A helical methionine lay at the heart of the site on this target, a DUF1492 domain-containing protein from Allobaculum, with other nonpolar side chains and several charged ones around it. The binder was a 74-residue miniprotein. Every structure and every verdict on binding here came from computation, and none from experiment.

Target sequence: MNSYEVRAVKRRLESYQDLLAMAAEKDREALMLQEKYEDLATPGCIRYEREPGGSGKDKDSIYIEILSEQMEAERKAAQYRFEAERIRRFIESVEDEASPVLVKAYIEGKRYWEIGQEIGYTKAGVHRIIQRFLEQTPARIAETNGLL

Starting binder: MKYRLKNPSGNVLEIEADKEYVVIHLSMKDNGEITVSVRLPRSISPSTLERYVERLRKKYGISESLSREEEEER

Modelled complex:
């Protein structure tokens, strides 16, 4: 790949941890919405209700809104995880000397100097290993894996 | 108990019920067949469930009528 494509792919690979964090946040949102619905839907529970006059199905509309937001949160979490899994599968499919370096950098989120300490390279050596691998990777392979 | 709603793009809504819950599954094919679920208390009123399902159909582009695989409880 050319230098522009390599930079784009590196940004995509670097997003793995953020995608997982965004998915976890959406899971938390979905759990809070589930609990909110269960609290409002509890039989025999006294509810403090405002009636603005003439508005018919406030309770049912509230339930449906909460449940719809929950489904969307679940969908977004699953979508973030799908995207993260594409990145993981690409990295784990690498049959090159760069494979353990890519795992440490993009799956484990380690800095290049930390990786260098673990594998006996300098920070610049780690960078060179990753850079060479990406430069040798055809753009079509990156596109097929959703990195471009 | 299962009910399926489909559309031409292959997105699917399934409604599954047991003694404690009604579970709604949304399967999206656009991103490698993502499936997500929302769990509802079994006590949900049929009218609320129907309105919720209709909102999901509109939001996720599911236009086919409900196709029923045999089921008794709702």
């Amino acid at each position: 790949m050319n230098s522009y494509e390599v930079r784009a792919v590196k940004r995509r690979l670097e997003s793995y941890q953020d995608l997982l964090a965004m998915a976890a946040e959406k899971d938390r949102e979905a759990l809070m919405l589930q609990e909110k619905y269960e609290d409002l839907a509890t039989p025999g529970c006294i509810r403090y209700e405002r009636e603005p006059g003439g508005s018919g199905k406030d309770k049912d509309s509230i339930y449906i809104e909460i449940l719809s937001e929950q489904m969307e949160a679940e969908r977004k979490a699953a979508q973030y995880r799908f995207e993260a899994e594409r990145i993981r599968r690409f990295i784990e499919s690498v049959e090159d000397e760069a494979s353990p370096v890519l795992v440490k950098a993009y799956i484990e989120g380690k800095r290049y100097w930390e990786i260098g300490q673990e594998i006996g390279y300098t920070k610049a050596g780690v960078h060179r290993i990753i850079q060479r691998f990406l430069e040798q990777t055809p753009a079509r392979i990156a596109e097929t894996n959703g990195l471009l | 108990m299962k009910y399926r709603l489909k559309n031409p793009s292959g997105n699917v809504l399934e409604i599954e019920a047991d003694k404690e819950y009604v579970v709604i599954h949304l399967s999206m094919k656009d991103n490698g067949e993502i499936t997500v679920s929302v769990r509802l208390p079994r006590s949900i009123s049929p009218s609320t469930l129907e309105r919720y399902v209709e909102r999901l159909r509109k939001k996720y582009g599911i236009s086919e009528s409900l196709s029923r695989e045999e089921e008794e409880e709702r």

The binder's Ile24 and Leu26 (third strand), Val38 (fourth strand), and Leu56 and Tyr60 (helix) surrounded that methionine, target Met71. Each candidate applied swaps to the working design, the best binder so far, and was compared with it.

Arg39Lys/Pro41Arg/Tyr60Phe made a far poorer predicted binder. In the starting design, Arg39 hydrogen-bonded through the backbone to target Gln34, Pro41 lay against target Tyr37, and Tyr60 hydrogen-bonded to target Glu72. Phenylalanine lacks the hydroxyl for that last bond, but the candidate could not be placed reliably, so the cause stayed open.

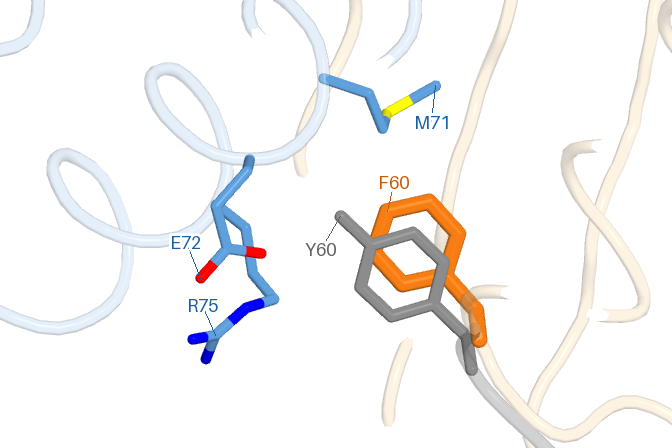
Tyr60Phe, laid onto the earlier pose near target Met71, Glu72 and Arg75, with the old side chain gray, the new one orange and target residues blue. The close-ups each come from a single predicted structure, whose polar contacts are dashed; the description keeps to bonds found in a majority of the models.

With Gly32Trp/Tyr60Phe, predicted binding was sharply reduced, again without a dependable pose. Gly32, in a loop, had only grazed target Phe82. Tryptophan may have been too bulky there, though the recurrence of Tyr60Phe also cast suspicion on the missing hydroxyl.

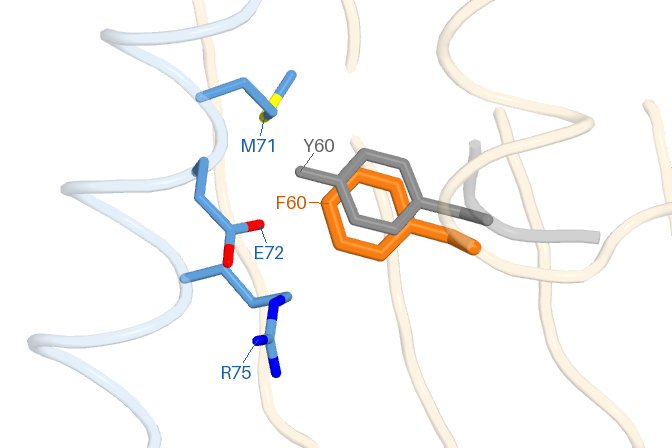
Tyr60Phe beside target Met71, Glu72 and Arg75.

Leu26Arg/Tyr52Ile/Lys59Arg weakened the modelled interaction. In the helix, Tyr52 had reached target Ile64, Leu67 and Ser68, whereas the shorter isoleucine kept only Ile64. Arg26 stayed against target Met71 and Arg59 formed a salt bridge with target Glu65, but Thr48 lost its hold on target Asp60 and Ile64. The new polar contacts apparently did not repay the lost packing.

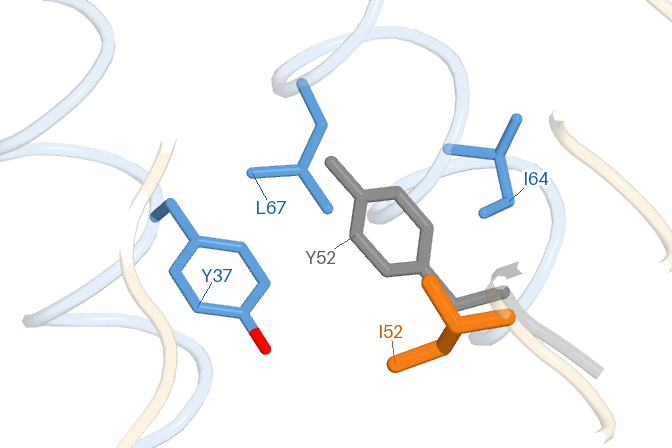
Tyr52Ile near target Tyr37, Ile64 and Leu67, with the old binder laid onto the new pose.

Asn31Leu/Ile44Asn/Arg51Lys was predicted to destabilize the complex severely, leaving no trustworthy pose. The loop residues Asn31 and Ile44 had touched target Phe82 and, faintly, Tyr37. Arg51, in the helix, had formed a salt bridge with target Asp60, hydrogen-bonded to Ser61 and leaned on Ile64. Lysine keeps the charge but offers fewer hydrogen-bonding directions, one possible cost among the three swaps.

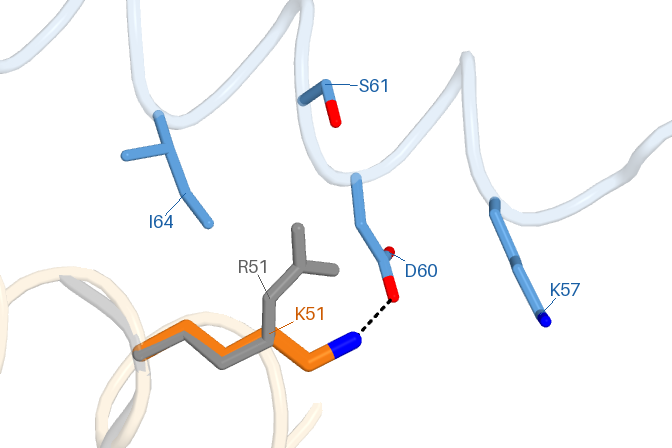
Arg51Lys near target Lys57, Asp60, Ser61 and Ile64.

Val36Glu/Arg51Ala greatly reduced predicted binding, and no convincing complex emerged. Val36, on the fourth strand, had rested against target Glu74 and Arg75, so glutamate risked meeting a like charge as well as an opposite one. Alanine at 51 could form no salt bridge with target Asp60. Either might have been responsible.

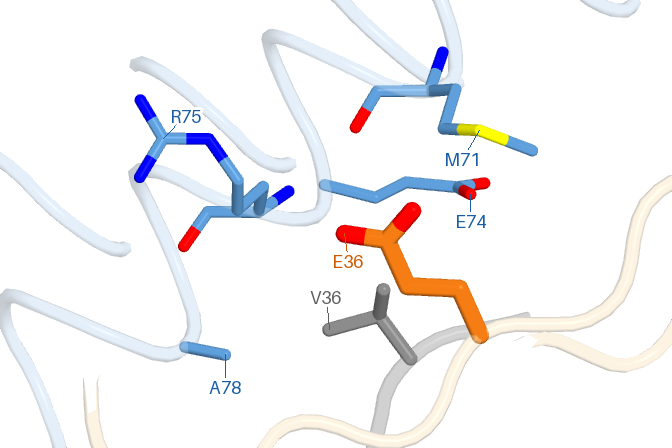
Val36Glu among target Met71, Glu74, Arg75 and Ala78.

Ile24Val/Ser37Glu/Thr48Ile gave a better predicted binder and became the working design. Val24 still met target Met71, and Glu37, like the serine before it, hardly engaged the target. The clearest change was in the helix: Thr48 had hydrogen-bonded to target Asp60 and touched Ile64, while Ile48 lay against Asp60 and Tyr63. Nonpolar contact with that tyrosine plausibly helped, although no swap was tested alone. Ile34 lost contact with target Phe82.

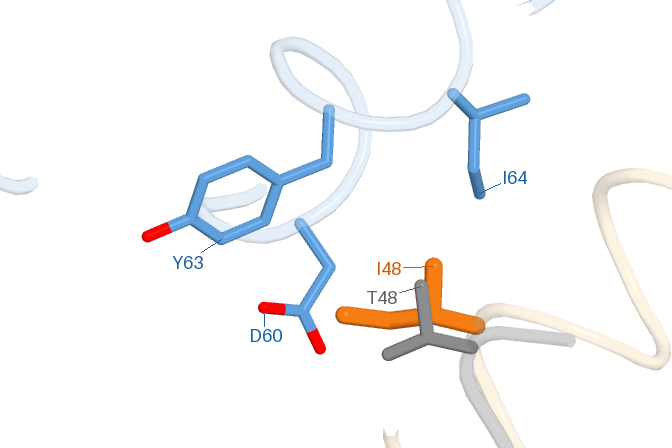
Thr48Ile beside target Asp60, Tyr63 and Ile64.

After Leu40Arg/Arg51His/Leu56Val, the modelled interaction was much weaker and the pose uncertain. Leu40, on the fourth strand, had covered target Leu67, and Leu56 had covered Met71. The swaps put a charge at one hydrophobic contact, shortened the other, and replaced an arginine then paired with target Asp58 by a mostly neutral histidine. Any of these could have hurt.

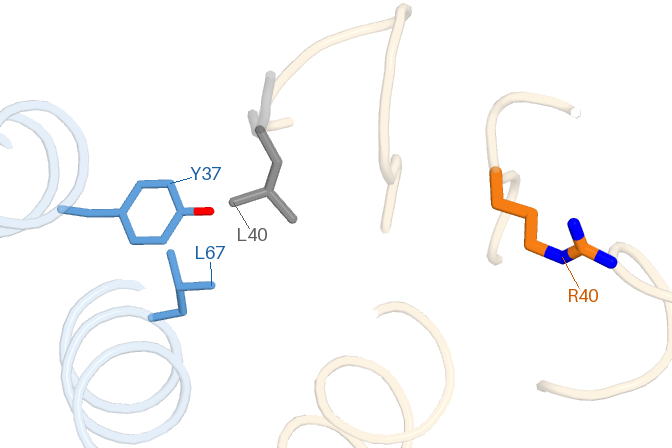
Leu40Arg, laid onto the earlier pose near target Tyr37 and Leu67.

Val36Ala/Tyr52Phe improved predicted binding and was carried into the working design. Ala36 retained the contacts with target Glu74 and Arg75. Phe52 gave up the tyrosine's hydrogen bond to the backbone of target Leu67 but still lay against that residue. Elsewhere, Leu26 gained target Arg75, Ile34 regained Phe82, and Leu40 gained Tyr37. The two smaller side chains may together have let the binder settle closer.

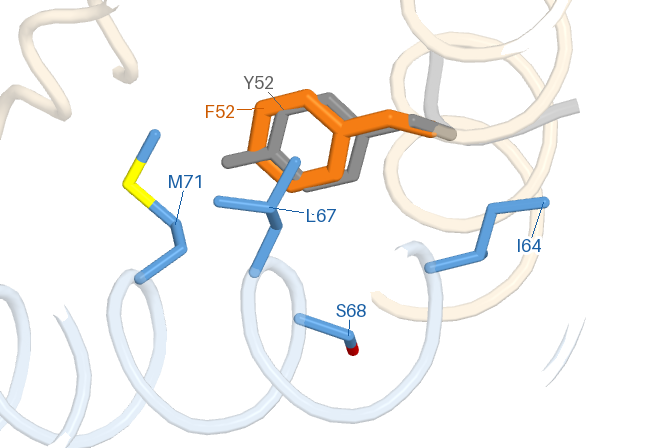
Tyr52Phe among target Ile64, Leu67, Ser68 and Met71.

Lys2Leu/Val38Ile/Leu40Ile left predicted binding essentially unchanged and was not kept. Position 2 had no lasting contact with the target in either form. Ile38 added target Leu67 to the valine's Gln70 and Met71, and Ile40 kept Tyr37 and Leu67. Pro41 picked up target Tyr37 while Arg55 lost Ile64, so gains and losses may have cancelled.

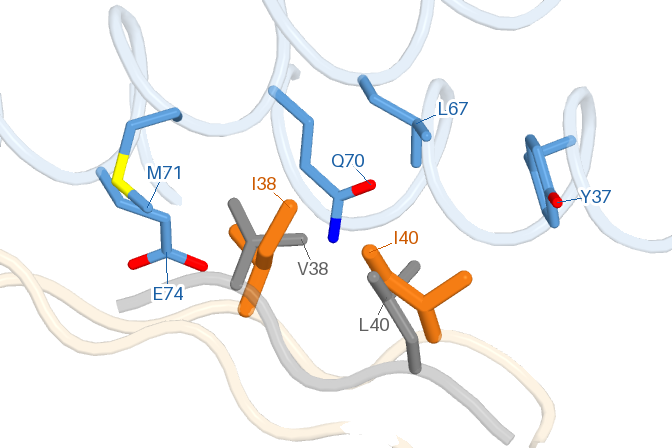
Val38Ile and Leu40Ile near target Tyr37, Leu67, Gln70, Met71 and Glu74.

Phe52Met/Tyr60Gln produced a much poorer predicted binder with no settled pose. It removed both the ring against target Leu67 and the ring against target Met71 and Arg75. Flexible side chains probably made poor substitutes for those flat surfaces, even though glutamine can form hydrogen bonds.

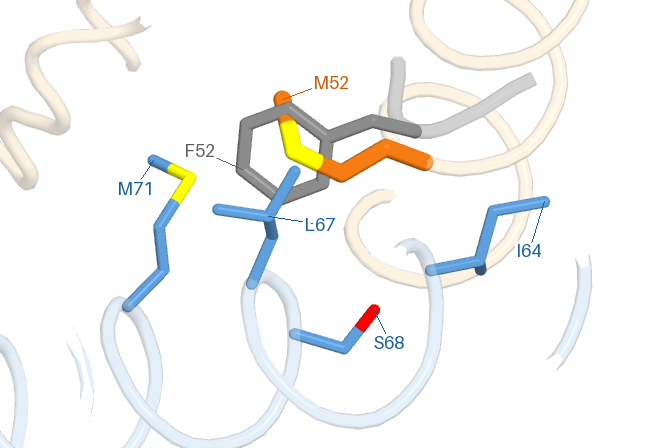
Phe52Met among target Ile64, Leu67, Ser68 and Met71.

Leu26His/Glu37Lys/Arg51Leu was predicted to destabilize the complex. Leu51 preserved the contact with target Ile64 but lost the salt bridge to Asp60, suggesting that nonpolar contact alone was not enough there. His26 kept target Arg75 but no longer reached Met71, and Lys37 remained peripheral. Leu40 and Arg55 also lost contacts, while Val22 and Pro41 gained some.

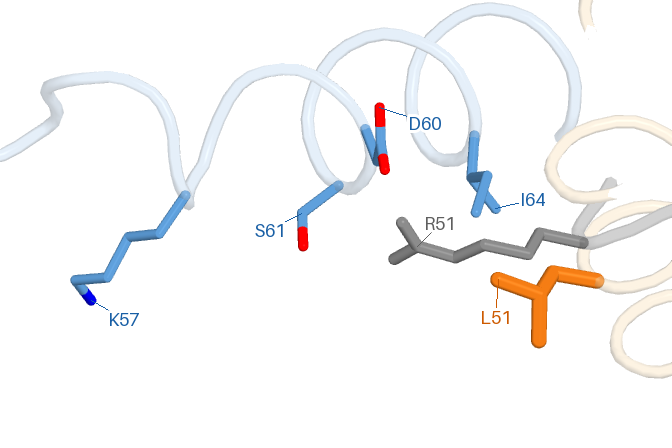
Arg51Leu near target Lys57, Asp60, Ser61 and Ile64.

For Val38Ile/Leu40Ile, predicted binding stayed about level, and the working design stood. Ile38 again reached target Leu67, Ile40 matched the leucine's contacts, and Pro41 touched target Tyr37 and Glu38. The extra contacts brought no evident benefit, and the same result without Lys2Leu implied that position 2 had mattered little.

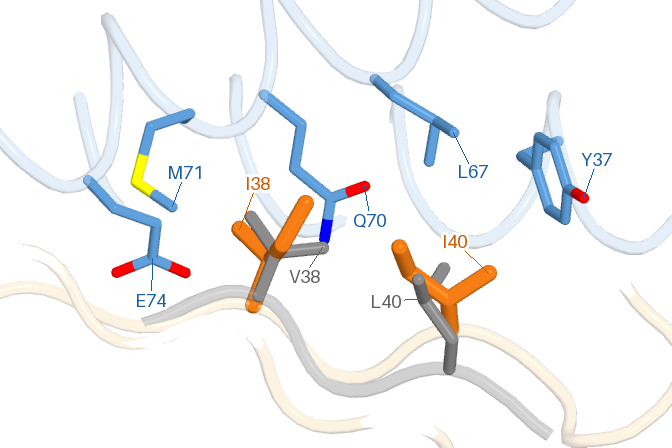
Val38Ile and Leu40Ile beside target Tyr37, Leu67, Gln70, Met71 and Glu74.

Ile48Tyr/Phe52Tyr/Arg55Leu made the modelled interaction far weaker. Tyr48 left target Tyr63 for Arg47 and Asp60, hydrogen-bonding to the latter, and Tyr52 restored the bond to the backbone of target Leu67. Leu55 touched target Ile64 and Ser68 but lost the arginine's salt bridge to Glu65. The added hydrogen bonds seemingly could not offset losing that bridge and the Tyr63 contact.

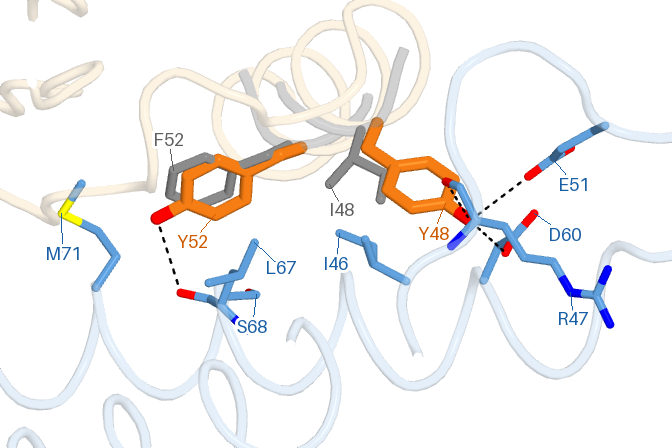
Ile48Tyr and Phe52Tyr near target Ile46, Arg47, Glu51, Asp60, Leu67, Ser68 and Met71.

With Phe52Met/Arg55Tyr, predicted binding fell steeply and the binder's placement became unreliable. The ring against target Leu67 was gone, as was the charge that had paired with target Glu65. Both candidates carrying Met52 had now fared badly, but each had a second swap that could explain it.

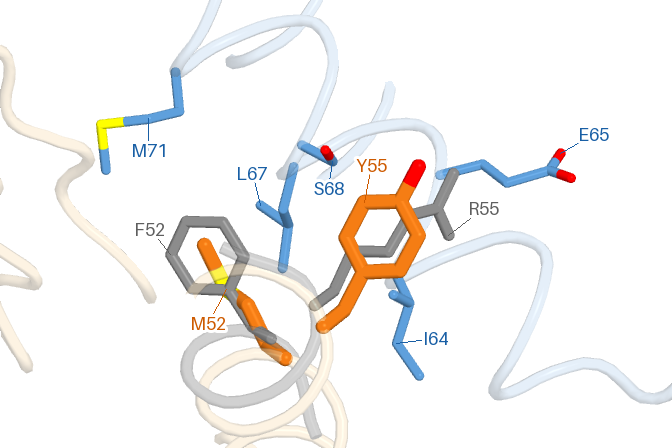
Phe52Met and Arg55Tyr near target Ile64, Glu65, Leu67, Ser68 and Met71.

Met28Glu/Asn31Glu/Ile34Leu was a poorer predicted binder. On the third strand, Glu28 added a salt bridge to the methionine's contact with target Arg75, and Leu34 matched the isoleucine's contacts with target Ala78, Gln79 and Phe82. Glu31 lost the asparagine's hydrogen bond to target Gln79 and lay against Phe82 instead. That loss, or the cost of shielding new charges from water, may have outweighed the bridge.

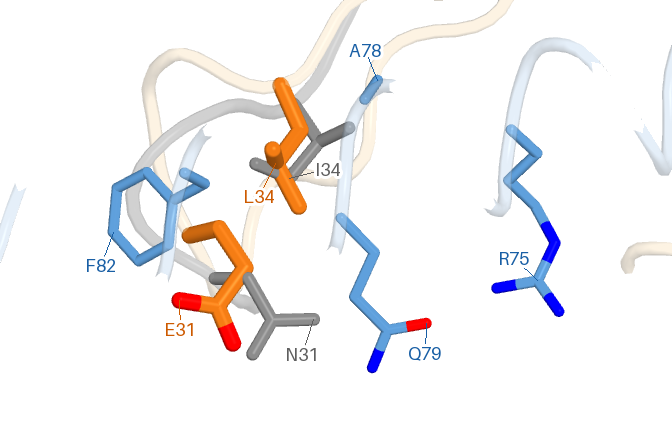
Ile34Leu and Asn31Glu beside target Arg75, Ala78, Gln79 and Phe82.

Ile48Leu/Arg51Gln/Tyr60Arg was predicted to destabilize the complex heavily. Leu48 kept target Tyr63 and added Ile64, but Gln51 lost the salt bridge to target Asp60. Arg60 paired with target Glu72, yet lost Met71 and sat close to the like charge of Arg75. Leu26 and Ile34 also lost contacts. The changes at 51 and 60 seemed the likelier causes.

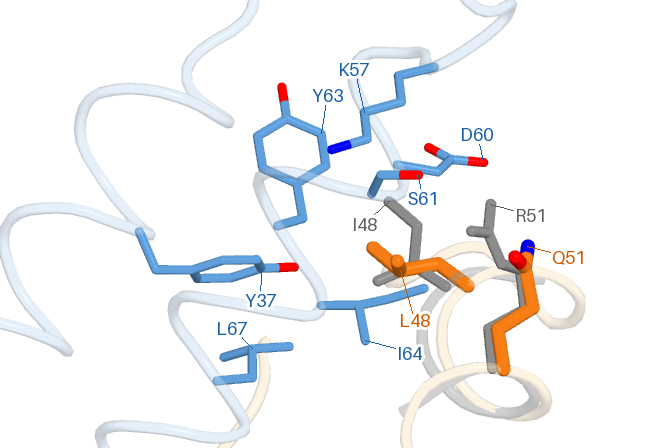
Ile48Leu and Arg51Gln near target Tyr37, Lys57, Asp60, Ser61, Tyr63, Ile64 and Leu67.

Glu37Met/Ile44Val made no appreciable difference to predicted binding and was not adopted. Before and after, position 37 only skimmed target Met71 and Glu74, and position 44 only brushed target Tyr37, consistent with both lying at the rim. Arg51 gained a salt bridge to target Asp58 without evident benefit.

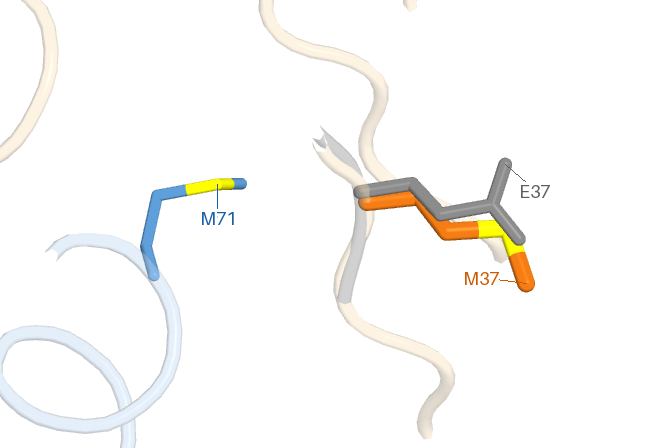
Glu37Met near target Met71.

The best design overall therefore carried Ile24Val/Val36Ala/Ser37Glu/Thr48Ile/Tyr52Phe. It was a far better predicted binder than the start, with a confidently modelled interface.

Final binder: MKYRLKNPSGNVLEIEADKEYVVVHLSMKDNGEITAEVRLPRSISPSILERFVERLRKKYGISESLSREEEEER

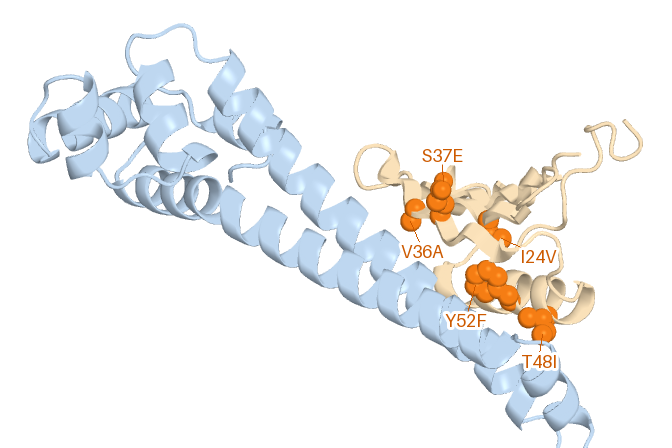
The whole final complex, with the target pale blue, the binder pale orange and the side chains that differ from the start as orange spheres.

The predictions favored a binder that covered the target's nonpolar helical face with uncharged side chains. Binder Val24, Leu26, Val38, Leu56 and Tyr60 enclosed target Met71, while Leu40 and Phe52 covered target Leu67. Ile48 met target Tyr63, Ile34 reached target Phe82, and a small alanine sufficed at 36. Polar groups sat where they had partners: binder Arg51 with target Asp60, Arg55 with Glu65, Asn31 with Gln79, and Tyr60 with Glu72. Binder positions 2 and 37 appeared tolerant, as did modest aliphatic changes at 38, 40 and 44.

Every candidate that replaced Arg51 or Tyr60, or removed the ring at 52, was a poorer predicted binder, although those swaps always came with others. The predictions likewise argued against putting charges at the packing positions 26, 36 and 40, and against giving up established contacts merely to add a hydrogen bond or salt bridge.